The binder covered a surface of a Bacillaceae shikimate kinase made up of the phosphate-binding loop, the helix following it, and neighbouring helices and loops bearing both hydrophobic and charged side chains. All structures and outcomes were computed, with each variant judged by its predicted interface and not by experiment.

Target sequence: MKTVYLTGFMGSGKTTVGALLGEALGVPVIDTDHVIEEQQGKRITEIFAEEGEAAFRAYEKDVLRTMPSFDAVVTTGGGLPMAAENRAYMAEHGTVVFLHCPLEVIFERLEGDETRPLFDAQKKEEMISLFQARLPHYQNCDLEVNTGGHAAQATVAHIVRSLQEKK

Starting binder sequence: MSLEDFLKKIEDAFDDYEKDLEQFYKKHGDLDEEDAAEFSFLMLDKLFDKLEEEFFNYFFGDGGSFFDFFDFFNN

In silico complex, binder last:
């Protein structure tokens, strides 16, 4: 089977869905950020801080092109699909699945914690604006799956069924 | 793992996020506003990745899922 690329904004469930999808398909799961960290011997945040954004985005482009074109699930960092060349590569070499969880839903779930609020109102607005700016690029995909209101297993079953129908 | 261990791991993830953010601004306080904003969003992206991992490990170890946990609290 062609490699499945999982994309999505932070909090979209890429890690959970990726793990369960790999199990359901009987294939390895490879996270591009993890591979970058292994290759560079540094955390992603350290790479960005010490070498800058351009260097980190170059690592993203390079690692993506080393991923298997068959028999894998590849999870990507939230910014990787923002580069047009990365989107074009994934579209050519696999099936792109965008996991769409509305960011407002994620914030509502987390704002119920009165002892440690995750974000103030301004930070939430900044993240909503970022998500809205990124959304058209995520939606340049083969399959968009709404993950809000669904169990991860149900999301995985939907993806598997959709992959079979496209074949 | 226990609920107490899980909550501690969540607290540690937030503490690490805050420390990393503080160290970044201490080292790069005169950075271009665009670069600082992009780093801030990368930091949040990695925080959410860590939180998802800890939720997955806790709830899937007991037969649950990360999305079931969030959906339960939103009903």
């Amino acid at each position: 089977m062609k490699t499945v690329y999982l994309t999505g904004f932070m909090g979209s469930g890429k890690t959970t869905v990726g793990a369960l999808l790999g199990e359901a398909l009987g294939v390895p799961v490879i996270d591009t950020d993890h591979v970058i960290e292994e290759q560079q011997g540094k955390r992603i945040t350290e790479i960005f801080a010490e070498e800058g954004e351009a260097a980190f985005r170059a690592y993203e482009k390079d690692v993506l092109r080393t991923m298997p074109s068959f028999d894998a699930v590849v999870t990507t960092g939230g910014g990787l699909p923002m580069a047009a060349e990365n989107r074009a590569y994934m579209a050519e070499h696999g099936t792109v699945v965008f996991l769409h969880c509305p960011l407002e839903v994620i914030f509502e779930r987390l704002e119920g914690d009165e002892t440690r609020p995750l974000f103030d109102a301004q930070k939430k607005e900044e993240m909503i604006s970022l998500f809205q700016a990124r959304l058209p690029h995520y939606q340049n995909c083969d399959l968009e799956v709404n993950t809000g209101g669904h169990a991860a297993q149900a999301t995985v079953a939907h993806i598997v069924r959709s992959l079979q129908e496209k074949k | 793992m226990s609920l107490e261990d899980f909550l501690k791991k969540i607290e540690d993830a937030f503490d690490d996020y805050e420390k990393d953010l503080e160290q970044f601004y201490k080292k790069h306080g005169d950075l271009d506003e665009e670069d600082a904003a992009e780093f801030s969003f990368l930091m949040l992206d990695k925080l959410f990745d860590k939180l998802e991992e800890e939720f997955f490990n806790y709830f899937f170890g007991d037969g649950g899922s990360f999305f079931d946990f969030f959906d339960f609290f939103n009903n």

This 75-residue minibinder, the initial baseline, made most of its contacts through its second helix, flanked by the first and, more sparsely, the third.

Variant 1 combined Asp35Leu and Glu52Asp in the second helix with Phe66Tyr in a loop. Asp35 had lain near the target's like-charged Glu53, Glu52 had hydrogen-bonded to target Thr15 and Thr16, and Phe66 had rested on Thr16. The modelled interaction became stronger, and all three edits entered the baseline. In a shifted pose, Leu35 packed against target Phe48, Asp52 added a hydrogen bond to the Lys14 backbone, and Tyr66 had no lasting contact. Relieved repulsion and a carboxylate better fitted to the backbone amides may both have contributed.

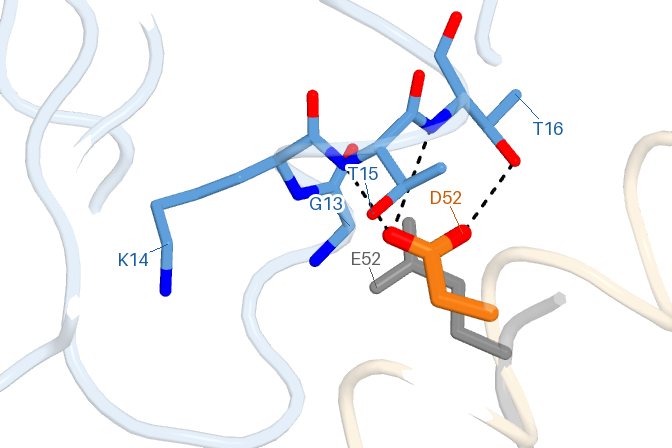
Glu52Asp beside target Gly13, Lys14, Thr15 and Thr16, with the old side chain gray, the new one orange and target residues blue. In every panel, a dashed line is a polar contact in that particular model; the text counts only contacts that most of the models share.

Variant 2 carried Ala36His, at a second-helix position with no steady hold on the target. The prediction was essentially unchanged, and the baseline stood. Histidine found no partner either, which probably explained the indifference.

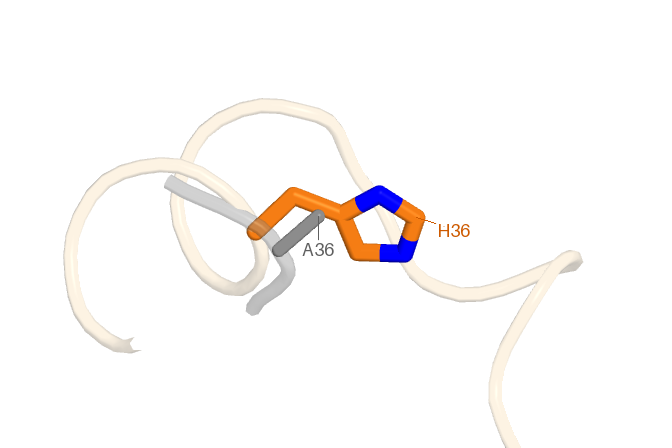
Ala36His, with no target residue close enough to draw.

Variant 3 brought together Asp5Glu, Glu38Arg and Lys46Arg. Asp5, in the first helix, had been free of the target, Glu38 had faced the like charge of target Glu53, and Lys46 had paired with target Asp33 while touching Ile44. The variant came out level in the prediction and was set aside. Glu5 remained unengaged, Arg38 formed a salt bridge with Glu53, and Arg46 bridged target Asp33 and Glu37. These contacts did not explain the lack of gain.

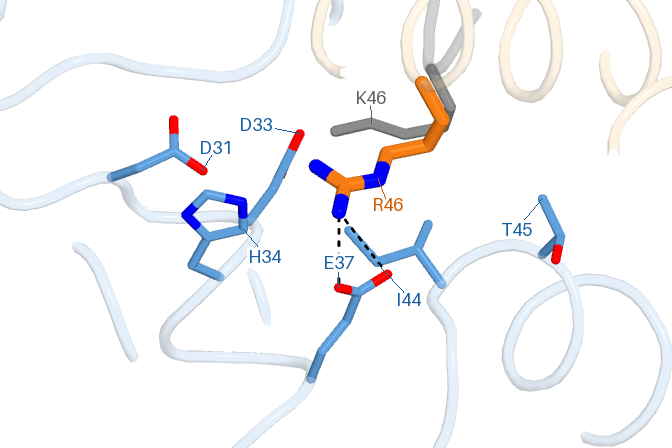
Lys46Arg near target Asp33, Glu37 and Ile44.

Variant 4 introduced Glu38Gln, Leu44Ile and Asp49Ser along the second helix. Glu38 and Asp49 had sat near the target's acidic Glu53 and Asp33, respectively, and Leu44 had packed on Met10 and Phe119. The set was predicted to impair binding and was dropped. Ile44 kept the same partners, while Gln38 and Ser49 only grazed the target. Removing like charges was therefore not enough; the β-branched isoleucine may have suited the helix less well, although no edit was isolated.

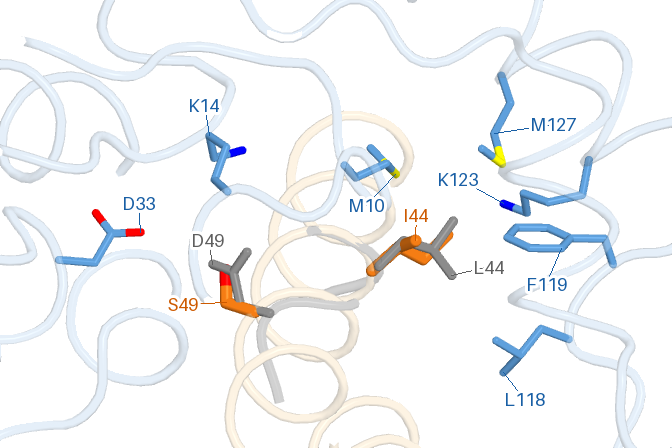
Leu44Ile and Asp49Ser with target Met10, Lys14, Asp33 and Phe119.

Variant 5 made the third-helix edit Phe73Leu, replacing a ring that had lain on target Ile30 and Val35. It was equivalent by the score and was not kept. Leu73 made no persistent contact, suggesting that the ring's packing had been worth little.

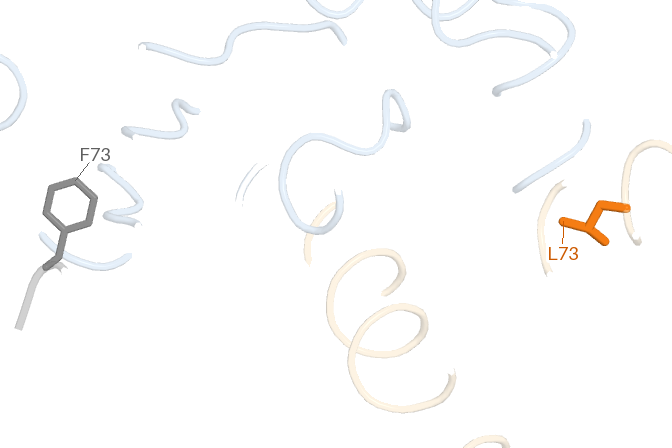
Phe73Leu, with the old binder laid onto the new pose and no target residue within drawing range.

Variant 6 comprised Phe48His, Asp52Pro and Phe73Tyr. The binder's Phe48 had nestled among target Met10, Gly11, Ile106, Leu110 and Phe119, Asp52 had bonded to the backbone from Lys14 to Thr16, and Phe73 had touched Ile30 and Val35. The modelled interaction became far weaker, and the variant was discarded. No reliable pose emerged, so new contacts could not be read. A polar ring in a hydrophobic pocket and a helix-disrupting proline in place of the carboxylate were both plausible causes.

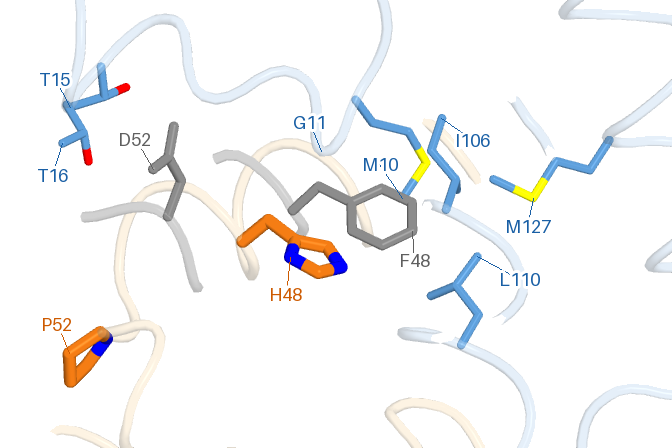
Phe48His and Asp52Pro with target Met10, Thr15, Thr16, Ile106 and Leu110.

Variant 7 paired Glu38Arg with Phe70Pro. Glu38 had still faced target Glu53, and Phe70, in the third helix, had only brushed the target's own Glu38. The pair was predicted to stabilize the complex, and both edits were carried forward. Arg38 turned repulsion into a salt bridge with Glu53, while Pro70 stayed clear of the target. The charge reversal was an appealing explanation, but that bridge had brought no net gain in variant 3, so the accompanying edits may have mattered.

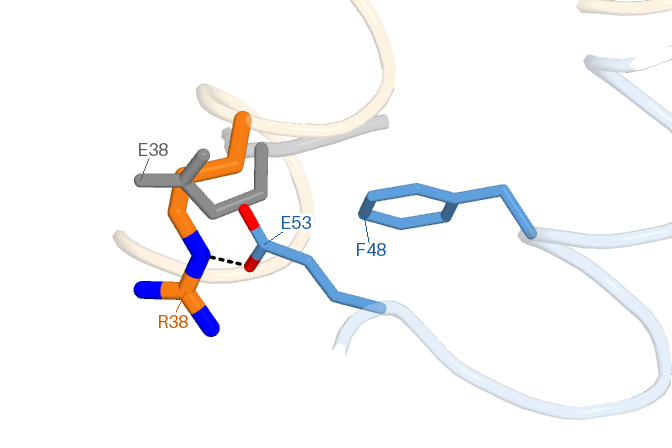
Glu38Arg beside target Phe48 and Glu53.

Variant 8 contained Glu11Asp, Ser65Ile and Phe69Ser. Glu11, in the first helix, had paired with target Arg116, loop residue Ser65 had lacked a partner, and Phe69 had skimmed target Gln153. Predicted binding was about the same, and the baseline was retained. Asp11 preserved the salt bridge, Ile65 stayed unengaged and Ser69 only grazed target His150 and Ala151, so little of substance seemed to have changed.

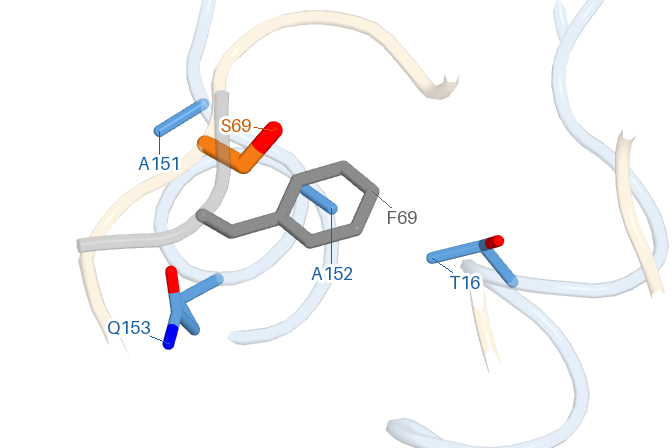
Phe69Ser near target Thr16, Ala151, Ala152 and Gln153.

Variant 9 joined Asp52Ser to Phe72His. Asp52 had been hydrogen-bonded to target Lys14, Thr15 and Thr16, whereas Phe72, in the third helix, had held no regular contact. The variant came out behind in the prediction and was rejected. Neither new residue engaged the target, the pose moved, and binder Ser40 lost its hydrogen bond to target Lys123. Serine was probably too short, and lacked the charge, to occupy a loop adapted to phosphate.

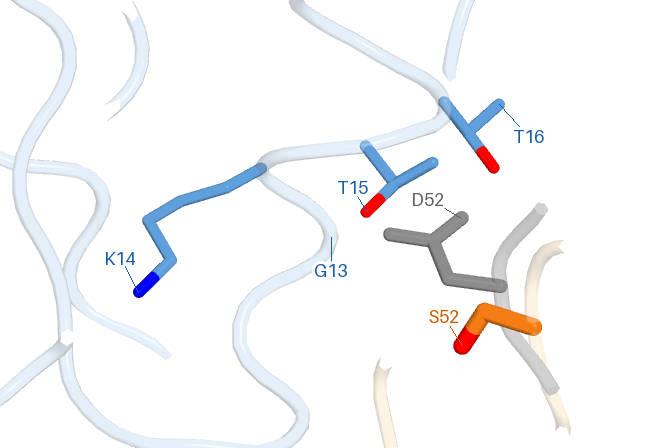
Asp52Ser beside target Gly13, Lys14, Thr15 and Thr16.

Variant 10 combined Lys46Arg, Asp52Glu and Phe73Leu. Lys46 had contacted target Asp33 and Ile44, Asp52 had occupied the phosphate-binding loop, and Phe73 by then had no steady partner. This combination was inferior by the score and was not adopted. The pose shifted, Arg46 paired with target Asp31 and Glu37 instead, and Leu73 barely reached Arg109. Glu52 kept a hydrogen bond only to the Thr15 backbone. Since the other two edits had appeared in neutral variants, the longer acid was the likeliest cause.

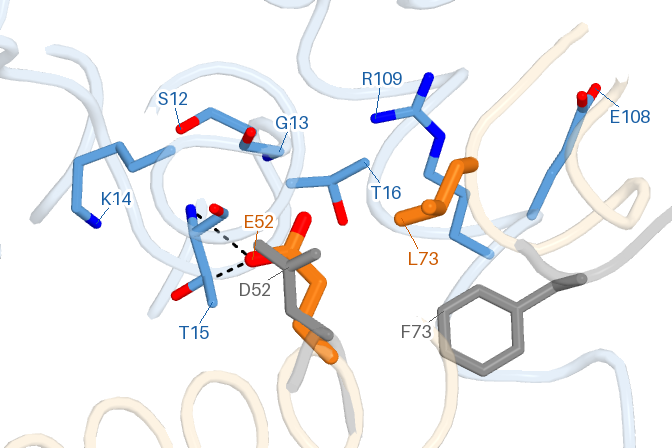
Asp52Glu and Phe73Leu with target Gly13, Lys14, Thr15, Thr16 and Arg109.

Variant 11 carried Glu11Gln and Phe73Met, replacing an acid paired with target Arg116 and a ring that had been unengaged. The modelled interaction held steady, and neither edit was kept. Neither new residue made lasting contact, implying that the salt bridge from position 11 was dispensable, perhaps because binder Asp15 also served Arg116.

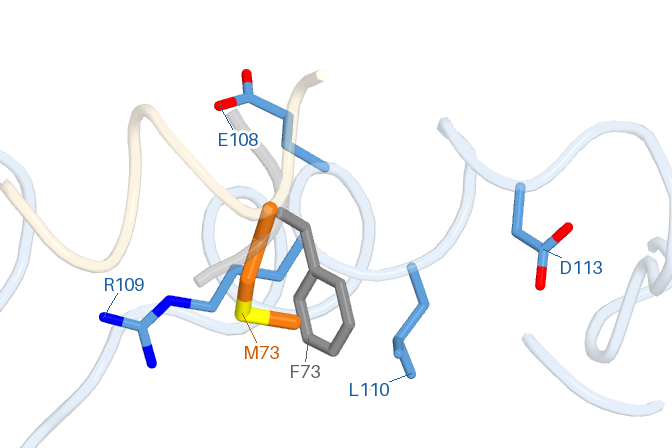
Phe73Met near target Glu108, Arg109, Leu110 and Asp113.

Variant 12 made the single edit Asp16Gln, at a first-helix position that had lacked a steady contact. It was predicted to improve binding and became the baseline. Gln16 packed against target Arg43, and binder Lys46 gained contact with Thr45, although Glu11 lost its bridge to Arg116. The longer, neutral side chain presumably reached a surface that aspartate could not.

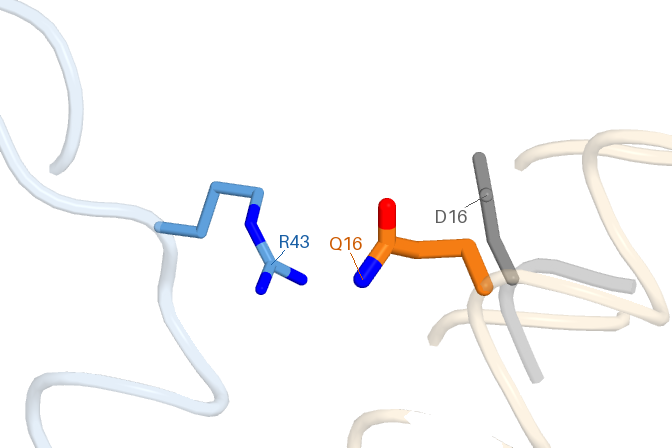
Asp16Gln beside target Arg43.

Variant 13 introduced Asp15Asn, Leu35Asn and Phe73Leu. Asp15 had formed a salt bridge with target Arg116, Leu35 had packed on target Phe48, and Phe73 now rested on Arg109. The edits were predicted to destabilize the complex and were abandoned. Asn15 scarcely met Arg116, and Asn35 and Leu73 lost their partners. Binder Glu11 regained its bridge, but Ser40 let go of target Lys123. With Phe73Leu previously neutral alone, the lost charge at 15, the lost hydrophobic contact at 35, or both were probably responsible.

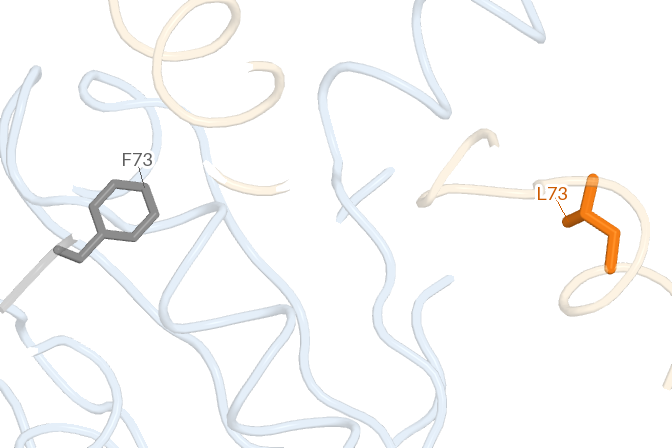
Phe73Leu, shown with the old binder superposed on the new pose and no target residue near enough to include.

Variant 14 placed Ala37Leu, Met43Ala and Asp45Glu in the second helix. Ala37 had been out of contact, Met43 had grazed target Thr45, and Asp45 had lain on target Met10 while hydrogen-bonding to the Gly78 backbone. The variant came out ahead in the prediction, and all three edits joined the baseline. Leu37 packed on target Glu126, Ala43 still grazed Thr45, and Glu45 kept its predecessor's contacts. Binder Asp20 replaced Lys46 in packing on Thr45. Leucine's added surface may have helped, but the credit could not be divided.

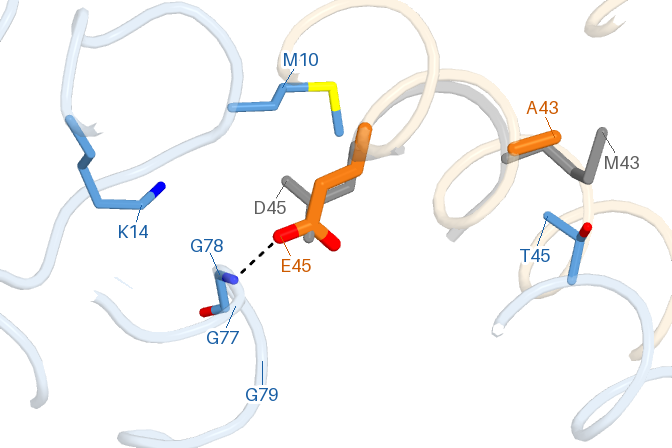
Asp45Glu and Met43Ala with target Met10, Thr45 and Gly78.

Variant 15 comprised Lys46Arg, Glu54Ile and Phe73Leu. Lys46 had contacted target Asp33 and Ile44, while second-helix Glu54 and Phe73 had no regular partners. Predicted binding changed little, and the baseline remained. Arg46 exchanged Asp33 for target His34 and Glu37, Ile54 stayed free, and Leu73 touched target Val35, while binder Leu44 lost Phe119. The gains and losses apparently balanced.

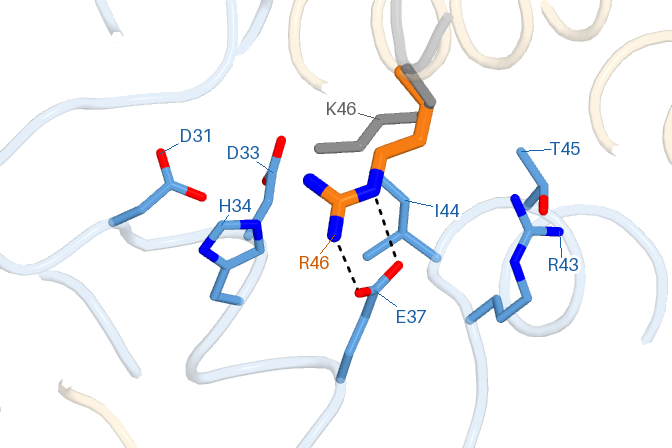
Lys46Arg among target Asp33, His34, Glu37 and Ile44.

The best design was variant 14, far superior to the start by the score and with a confidently predicted interface. It carried Asp16Gln, Asp35Leu, Ala37Leu, Glu38Arg, Met43Ala, Asp45Glu, Glu52Asp, Phe66Tyr and Phe70Pro.

Final binder sequence: MSLEDFLKKIEDAFDQYEKDLEQFYKKHGDLDEELALRFSFLALEKLFDKLDEEFFNYFFGDGGSYFDFPDFFNN

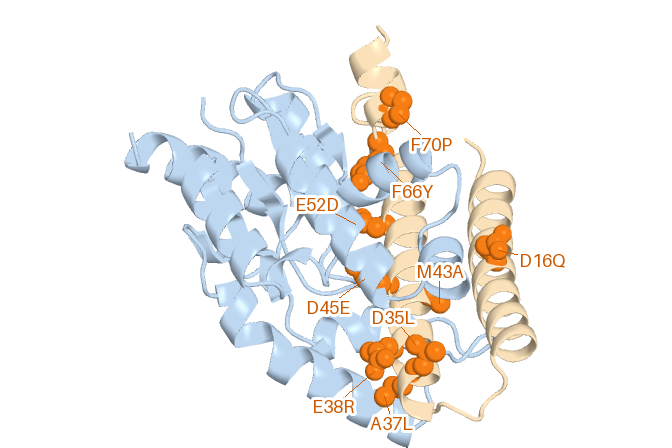
The final complex, with the target pale blue, the binder pale orange and side chains differing from the start as orange spheres.

The predictions favored a short carboxylate at binder position 52, against the backbone of target Lys14 to Thr16. They favored a hydrophobic face on the second helix, with Phe41, Leu44 and Phe48 around target Met10, and Leu35 and Leu42 on target Phe48. Around this core, the preferred design offered acids at 15 and 20 to target Arg116 and Arg43, glutamine at 16 to Arg43, leucine at 37 to Glu126, an acid at 45 to the Gly78 backbone, and bases at 38 and 46 to Glu53 and Asp33. Only Gln16 was shown to help in isolation, and some of these positions were never varied. Positions 11, 36 and 73 appeared tolerant. The changes to avoid, all inferred from grouped edits, were replacing Asp52 with serine, proline or glutamate, putting polar residues at 35 or 48, and removing the charge at 15.